The site on this target, a HicB-like antitoxin domain-containing protein, asks a binder to handle mixed chemistry. Aromatic rings on its strands and loops lie between an acidic loop and a helix that carries both hydrophobic side chains and carboxylates. The problem is to cover the greasy parts without stranding the charges.

Target sequence: MKFAPKGKGSGVKSHIFKVVIEEDRFEDGRKAYHASCPALWGCHTWGHTAEEALANIQEAVELYVEDLRAAGEPIPVDPDRGAVEWPSPSVAINV

Starting nanobody (VHH): QVQLVESGGGLVQPGRSLRLSCAASGYSLSRPQMAWYRQAPGKQRELVASILFSRITIYADSVKGRFTISRDNGKNTVYLQMNSLKPEDTAVYYCNVNGNEYWGQGTQVTVSS

Nobody has measured binding here, and every structure and outcome comes from a structure prediction model. Numbering runs sequentially along each chain, with no antibody scheme. Substitutions are always in the binder, and each mutant is built on and compared with the incumbent, the best design so far.

Under the Thr57→Ile mutant, interaction with the target is predicted to be strongly favoured, and it becomes the incumbent. Neither side chain at this CDR2 position keeps up a target contact, although binder Val63 now meets target Glu27. The contacts don't explain so large a gain, which may be indirect.

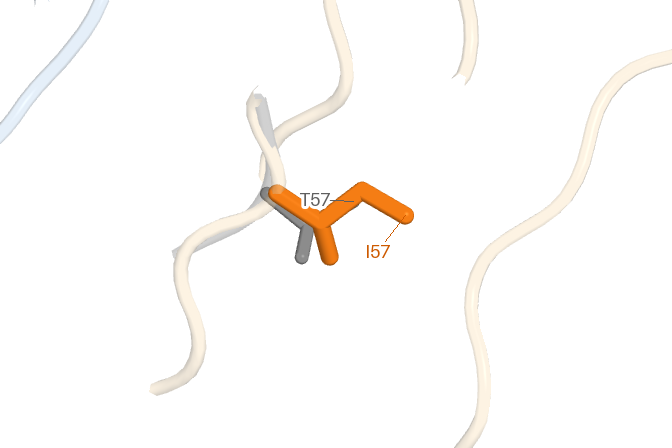
Thr57→Ile, with the old side chain gray and the new one orange; target residues, blue in close-ups, are too distant to appear here. In every panel, a dashed line is a polar contact in that particular model; the text goes by what most predictions agree on, which may be fewer bonds.

Against the target, Phe53→Leu makes for a far worse predicted binder. The CDR2 phenylalanine lies against Leu63, Tyr64 and Asp67 of the target helix. With leucine the model finds no reliable docking, which suggests that the broad ring helps seat the loop.

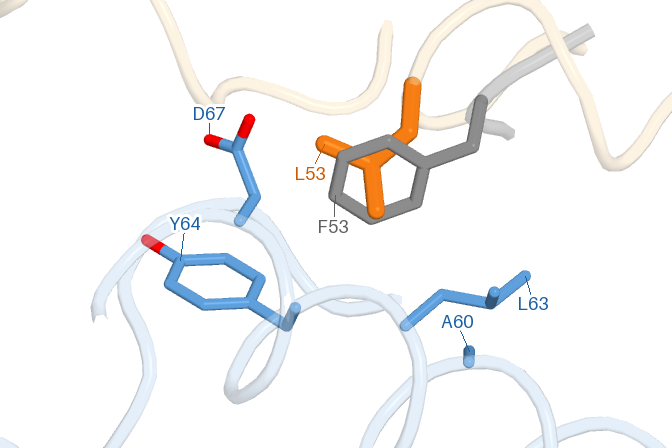
Phe53→Leu with target Ala60, Leu63, Tyr64 and Asp67.

For the Pro32→Tyr mutant, the computed strength of binding shrinks. Tyrosine keeps this CDR1 position's contacts with target Trp41 and Gly42 and adds Tyr64. However, the framework loses hydrogen bonds to target Asp24 and Arg25, and binder Glu46 and Asp61 sit near the like charges of target Glu27 and Asp28. Those costs may outweigh the extra packing.

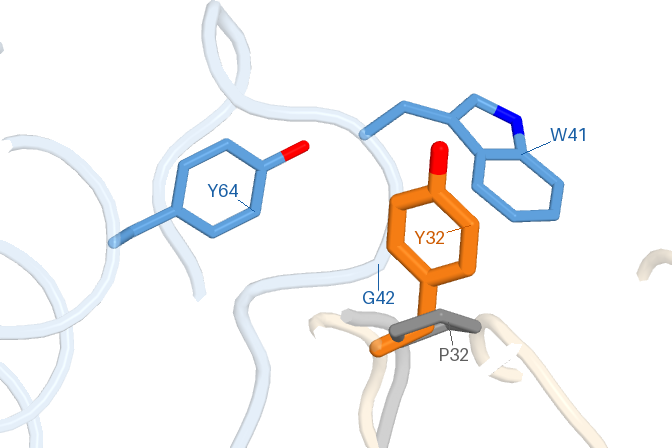
Pro32→Tyr with target Trp41, Gly42 and Tyr64.

Introduce Gln33→Leu and what you get is a steep decline in predicted binding. Both CDR1 residues make a backbone hydrogen bond to target Gly42 and rest against His44 and Trp46. Framework bonds to target Asp24 and Arg25 disappear again, so leucine may shift the binder, but the local contacts offer no explanation.

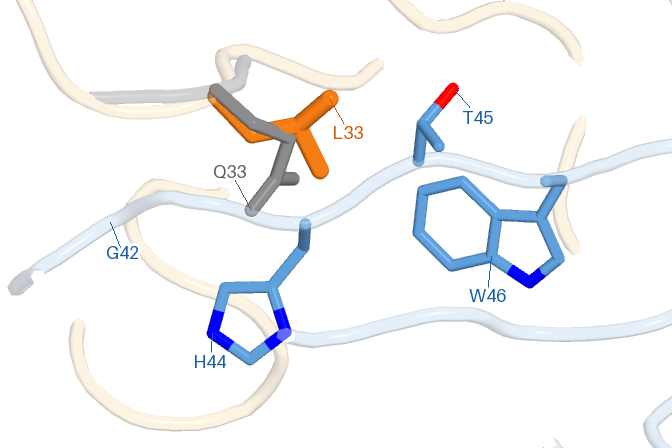
Gln33→Leu with target Gly42, His44, Thr45 and Trp46.

Tyr27→Phe, Arg31→Lys and Ile58→Leu, applied together, yield a looser binder in the model. Phe27 still touches target Trp41, and Leu58 adds target Gly47 and His48 to its Phe26 and Trp46 contacts. In CDR1, Lys31 keeps arginine's salt bridge to target Asp67 but loses the one to Glu73, along with packing against Tyr64 and Leu68. That makes lysine a plausible culprit, though it isn't tested alone.

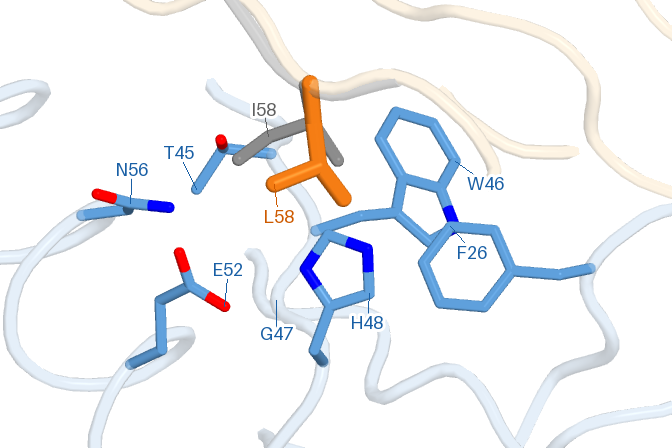
Ile58→Leu with nearby target residues, including Phe26, Trp46, Gly47 and His48.

With Arg31→Trp, interaction with the target is expected to be roughly unaffected, and the incumbent stays. Tryptophan gives up the salt bridges to target Asp67 and Glu73 and settles against Trp41 instead. Aromatic packing may compensate for the lost charge pairing.

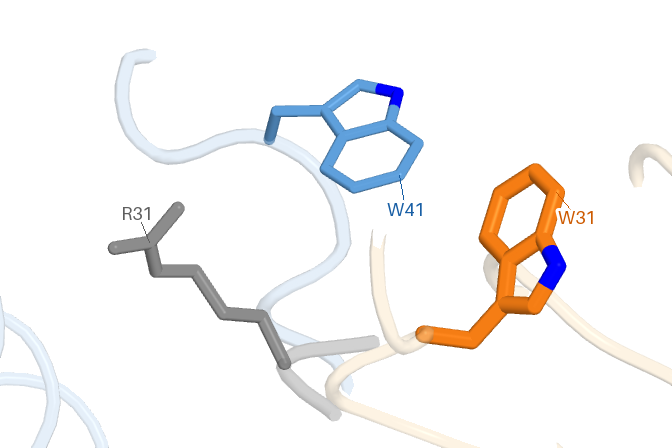
Arg31→Trp with target Trp41, the old binder superimposed on the new pose.

Arg55→Trp makes for a much worse binder in the prediction. The CDR2 arginine pairs with Glu59 on the target helix and leans on Leu63. Tryptophan retains only the Leu63 contact, so the missing positive charge is a likely cause.

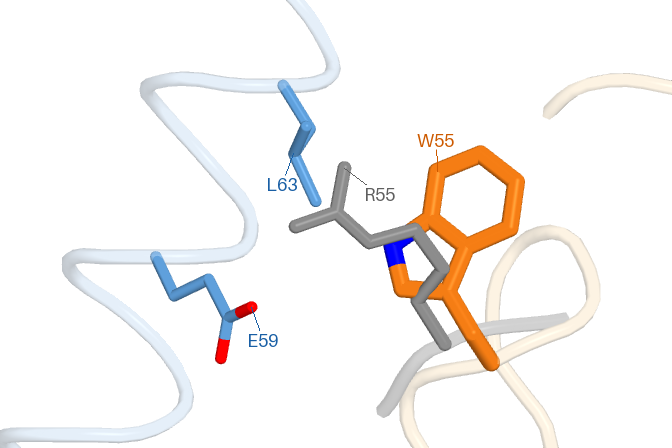
Arg55→Trp with target Glu59 and Leu63.

For the Leu52→Met mutant, predicted binding strength grows, and the substitution is kept. Leucine at this CDR2 position touches only target Ala60, whereas methionine also reaches Cys43 and Tyr64. Its longer, flexible side chain seems to fill the space between strand and helix better.

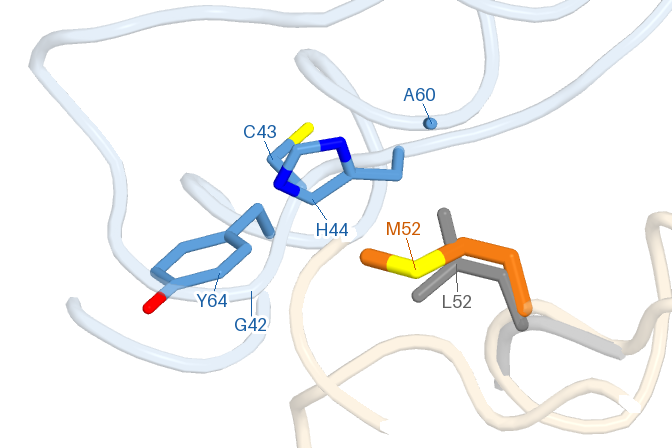
Leu52→Met with target Gly42, Cys43, His44, Ala60 and Tyr64.

Introduce Tyr27→Trp, Ser50→Pro and Arg55→Leu and you get a sharp drop in modelled binding. The original residues contact target Trp41, Trp46 and Glu59 respectively, while the mutant cannot be placed with confidence. Leucine cannot form the salt bridge and proline may distort the backbone, but their effects can't be separated.

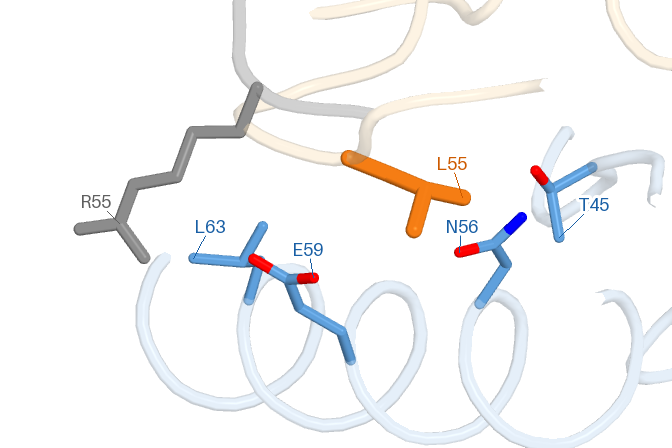
Arg55→Leu overlaid on the earlier design's pose, with target Thr45, Asn56, Glu59 and Leu63.

Pro32→Glu, applied to the incumbent, yields a far looser predicted binder. Proline sits against target Trp41 and Gly42, and the mutant has no trustworthy pose to compare. A carboxylate may be costly to bury beside that ring, especially on an already acidic site.

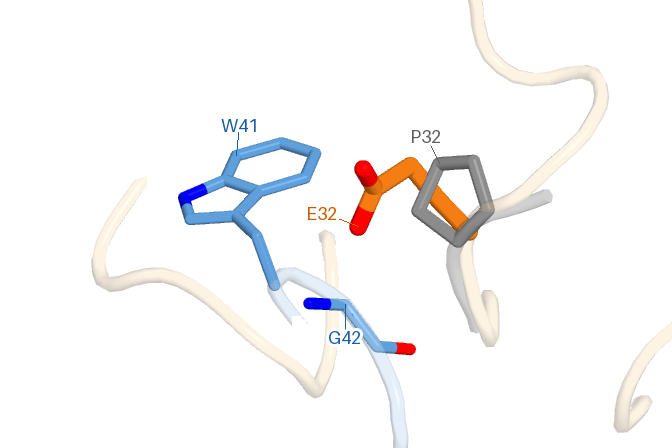
Pro32→Glu overlaid on the earlier design's pose, with target Trp41 and Gly42.

Under the combination of Gln33→Thr, Asn98→Ile and Glu101→Arg, interaction is predicted to be heavily disfavoured. Thr33 holds on to target Gly42 and His44 but leaves Trp46. In CDR3, Ile98 trades hydrogen bonds to target Gly42 and His44 for packing against His44 and Trp46, and Arg101 loses glutamate's hydrogen bond to target Trp41. Any of these losses could contribute.

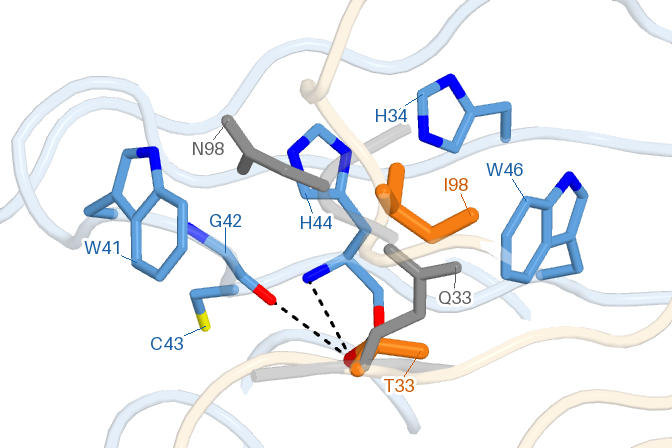
Gln33→Thr and Asn98→Ile with target residues including Trp41, Gly42, His44 and Trp46.

Against the target, Ile56→Leu, Glu101→Tyr and Tyr102→Arg make for a far worse computed binder. In the incumbent, Ile56 lies along target Asn56, Glu59, Ala60 and Leu63, while Glu101 and Tyr102 engage target Trp41. The mutant's placement is too uncertain to show which change matters.

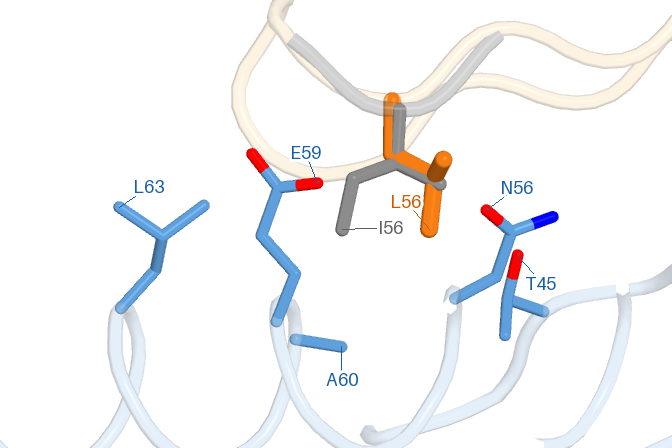
Ile56→Leu overlaid on the earlier design's pose, with target Thr45, Asn56, Glu59, Ala60 and Leu63.

For Arg55→Trp, now on the Met52 background, expected binding strength shrinks. This time tryptophan hydrogen-bonds to target Glu59 as well as touching Leu63. A neutral donor apparently falls short of arginine's salt bridge.

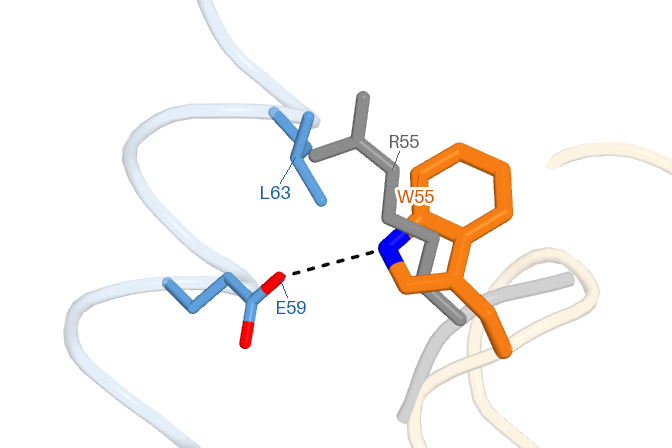
Arg55→Trp beside target Glu59 and Leu63.

Introduce Phe53→Leu on that same background and you get a large decline in predicted binding. Leucine reaches target Leu63 and Tyr64 but not Asp67, and binder Glu46 loses its salt bridge to target Arg25. Both attempts fit a preference for an aromatic ring here.

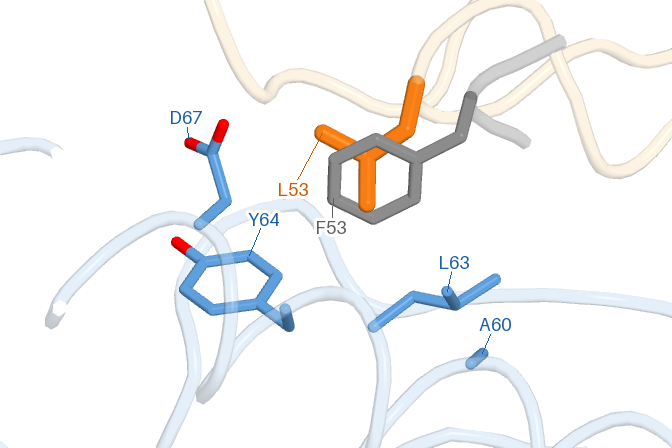
Phe53→Leu beside target Ala60, Leu63, Tyr64 and Asp67.

Ala35→Met yields a much looser binder in the model. Alanine, at the end of CDR1, has no lasting target contact, and methionine only grazes target Trp46. Meanwhile binder Tyr37 and Arg38 lose their polar links to target Asp24 and Glu27, so the added bulk probably disturbs the framework's fit.

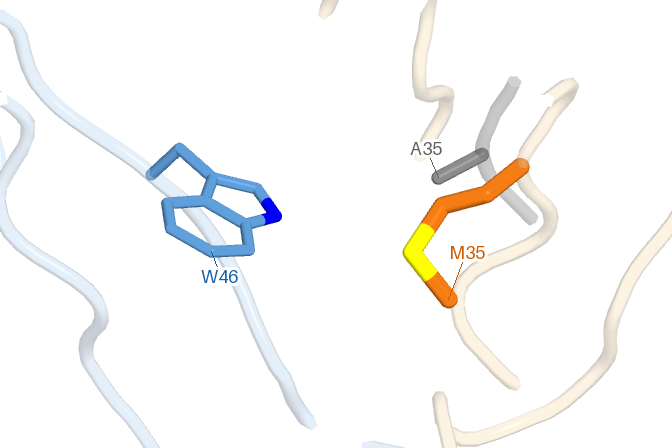
Ala35→Met with target Trp46.

With Pro32→Thr, Ile58→Val and Gly99→Tyr, interaction is predicted to be favoured, and all three pass into the incumbent. Thr32 and Val58 keep their predecessors' partners. In CDR3, Gly99 hardly reaches target His34 and His44, whereas tyrosine lies against both and against Trp46. Filling that aromatic patch is an attractive explanation, but no mutant isolates it.

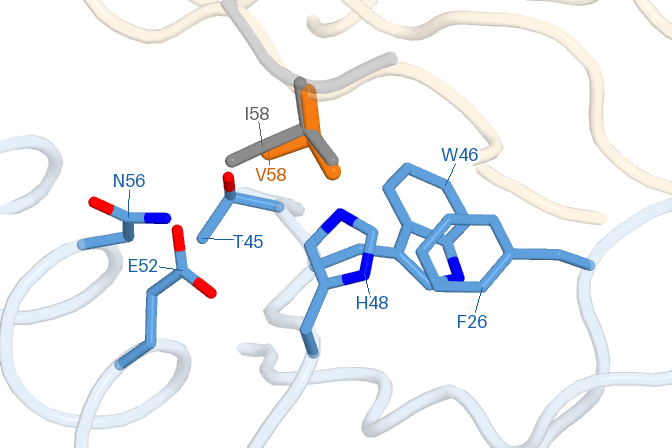
Ile58→Val with nearby target residues, including Phe26 and Trp46.

Against the target, Phe53→Tyr, Tyr99→Arg and Tyr102→Ser make for a worse predicted binder. Tyr53 gains a hydrogen bond to target Asp67, and Arg99 keeps the packing while adding salt bridges to target Glu22 and Asp24. Ser102, however, lets go of target Trp41. That loss, or the cost of stripping water from the new polar pairs, may outweigh the gains.

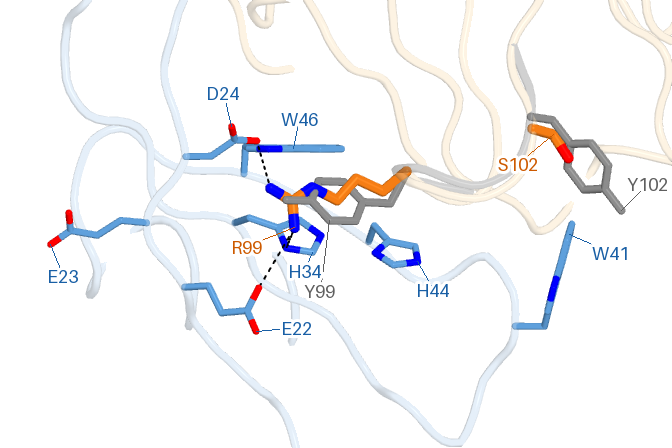
Tyr99→Arg and Tyr102→Ser with target residues including Glu22, Asp24, His34, Trp41, His44 and Trp46.

For the Glu101→Ile mutant, computed binding strength shrinks greatly. Glutamate hydrogen-bonds to target Trp41, which an isoleucine side chain cannot do. That bond may matter, though the mutant gives no dependable complex to inspect.

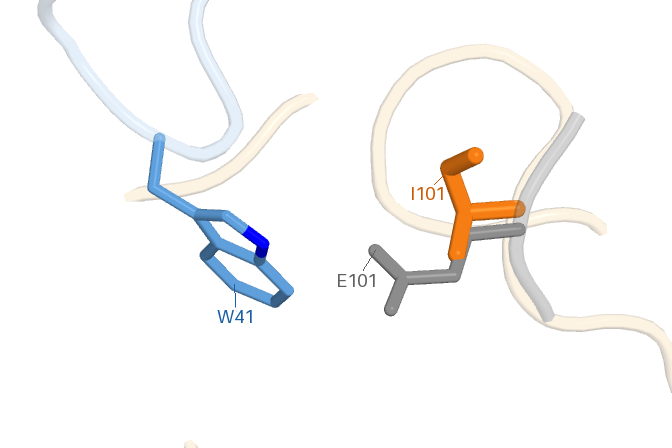
Glu101→Ile overlaid on the earlier design's pose, with target Trp41.

Introduce Thr32→Trp and you get essentially no shift in predicted binding, so threonine stays. Tryptophan keeps the contacts with target Trp41 and Gly42, reaches Tyr64, and hydrogen-bonds to both Tyr64 and the Trp41 backbone. Binder Tyr27 and Arg31 lose touch with target Trp41 and Leu68 respectively, perhaps cancelling the benefit.

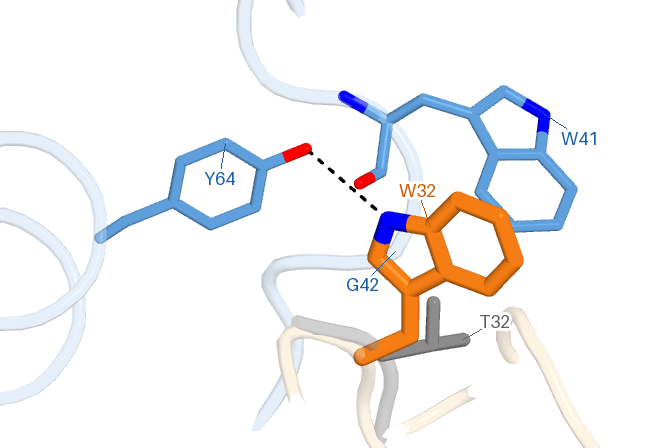
Thr32→Trp with target Trp41, Gly42 and Tyr64.

The best design overall carries Pro32→Thr, Leu52→Met, Thr57→Ile, Ile58→Val and Gly99→Tyr. It is predicted to bind far better than the starting nanobody, and its interface is modelled with confidence.

Final sequence: QVQLVESGGGLVQPGRSLRLSCAASGYSLSRTQMAWYRQAPGKQRELVASIMFSRIIVYADSVKGRFTISRDNGKNTVYLQMNSLKPEDTAVYYCNVNYNEYWGQGTQVTVSS

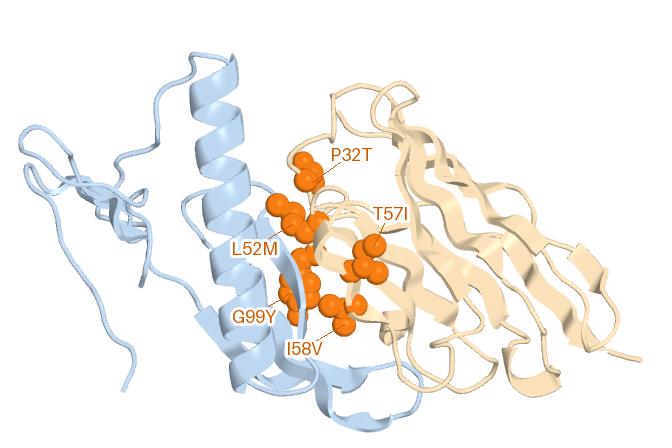
The final complex, with the target pale blue, the binder pale orange and side chains that differ from the start as orange spheres.

Along the target helix, the predictions favour a CDR2 with a flexible hydrophobe at 52, an aromatic ring at 53 and arginine at 55 facing target Glu59. Binder Ile56 packs alongside, and isoleucine is preferred at 57 for reasons the contacts don't reveal. Around target Trp41, His44 and Trp46, the favoured binder combines polar Gln33, Asn98 and Glu101 with aromatic Tyr99 and Tyr102, although only 33 and 101 are tested singly. Its framework holds the acidic loop, with Arg38 paired to target Glu27.

Binder position 31 accepts arginine or tryptophan, and 32 accepts threonine or tryptophan. The predictions argue against glutamate or tyrosine at 32, leucine at 33 or 53, methionine at 35, tryptophan at 55 and isoleucine at 101. They also suggest judging each new contact by what the rest of the interface gives up for it.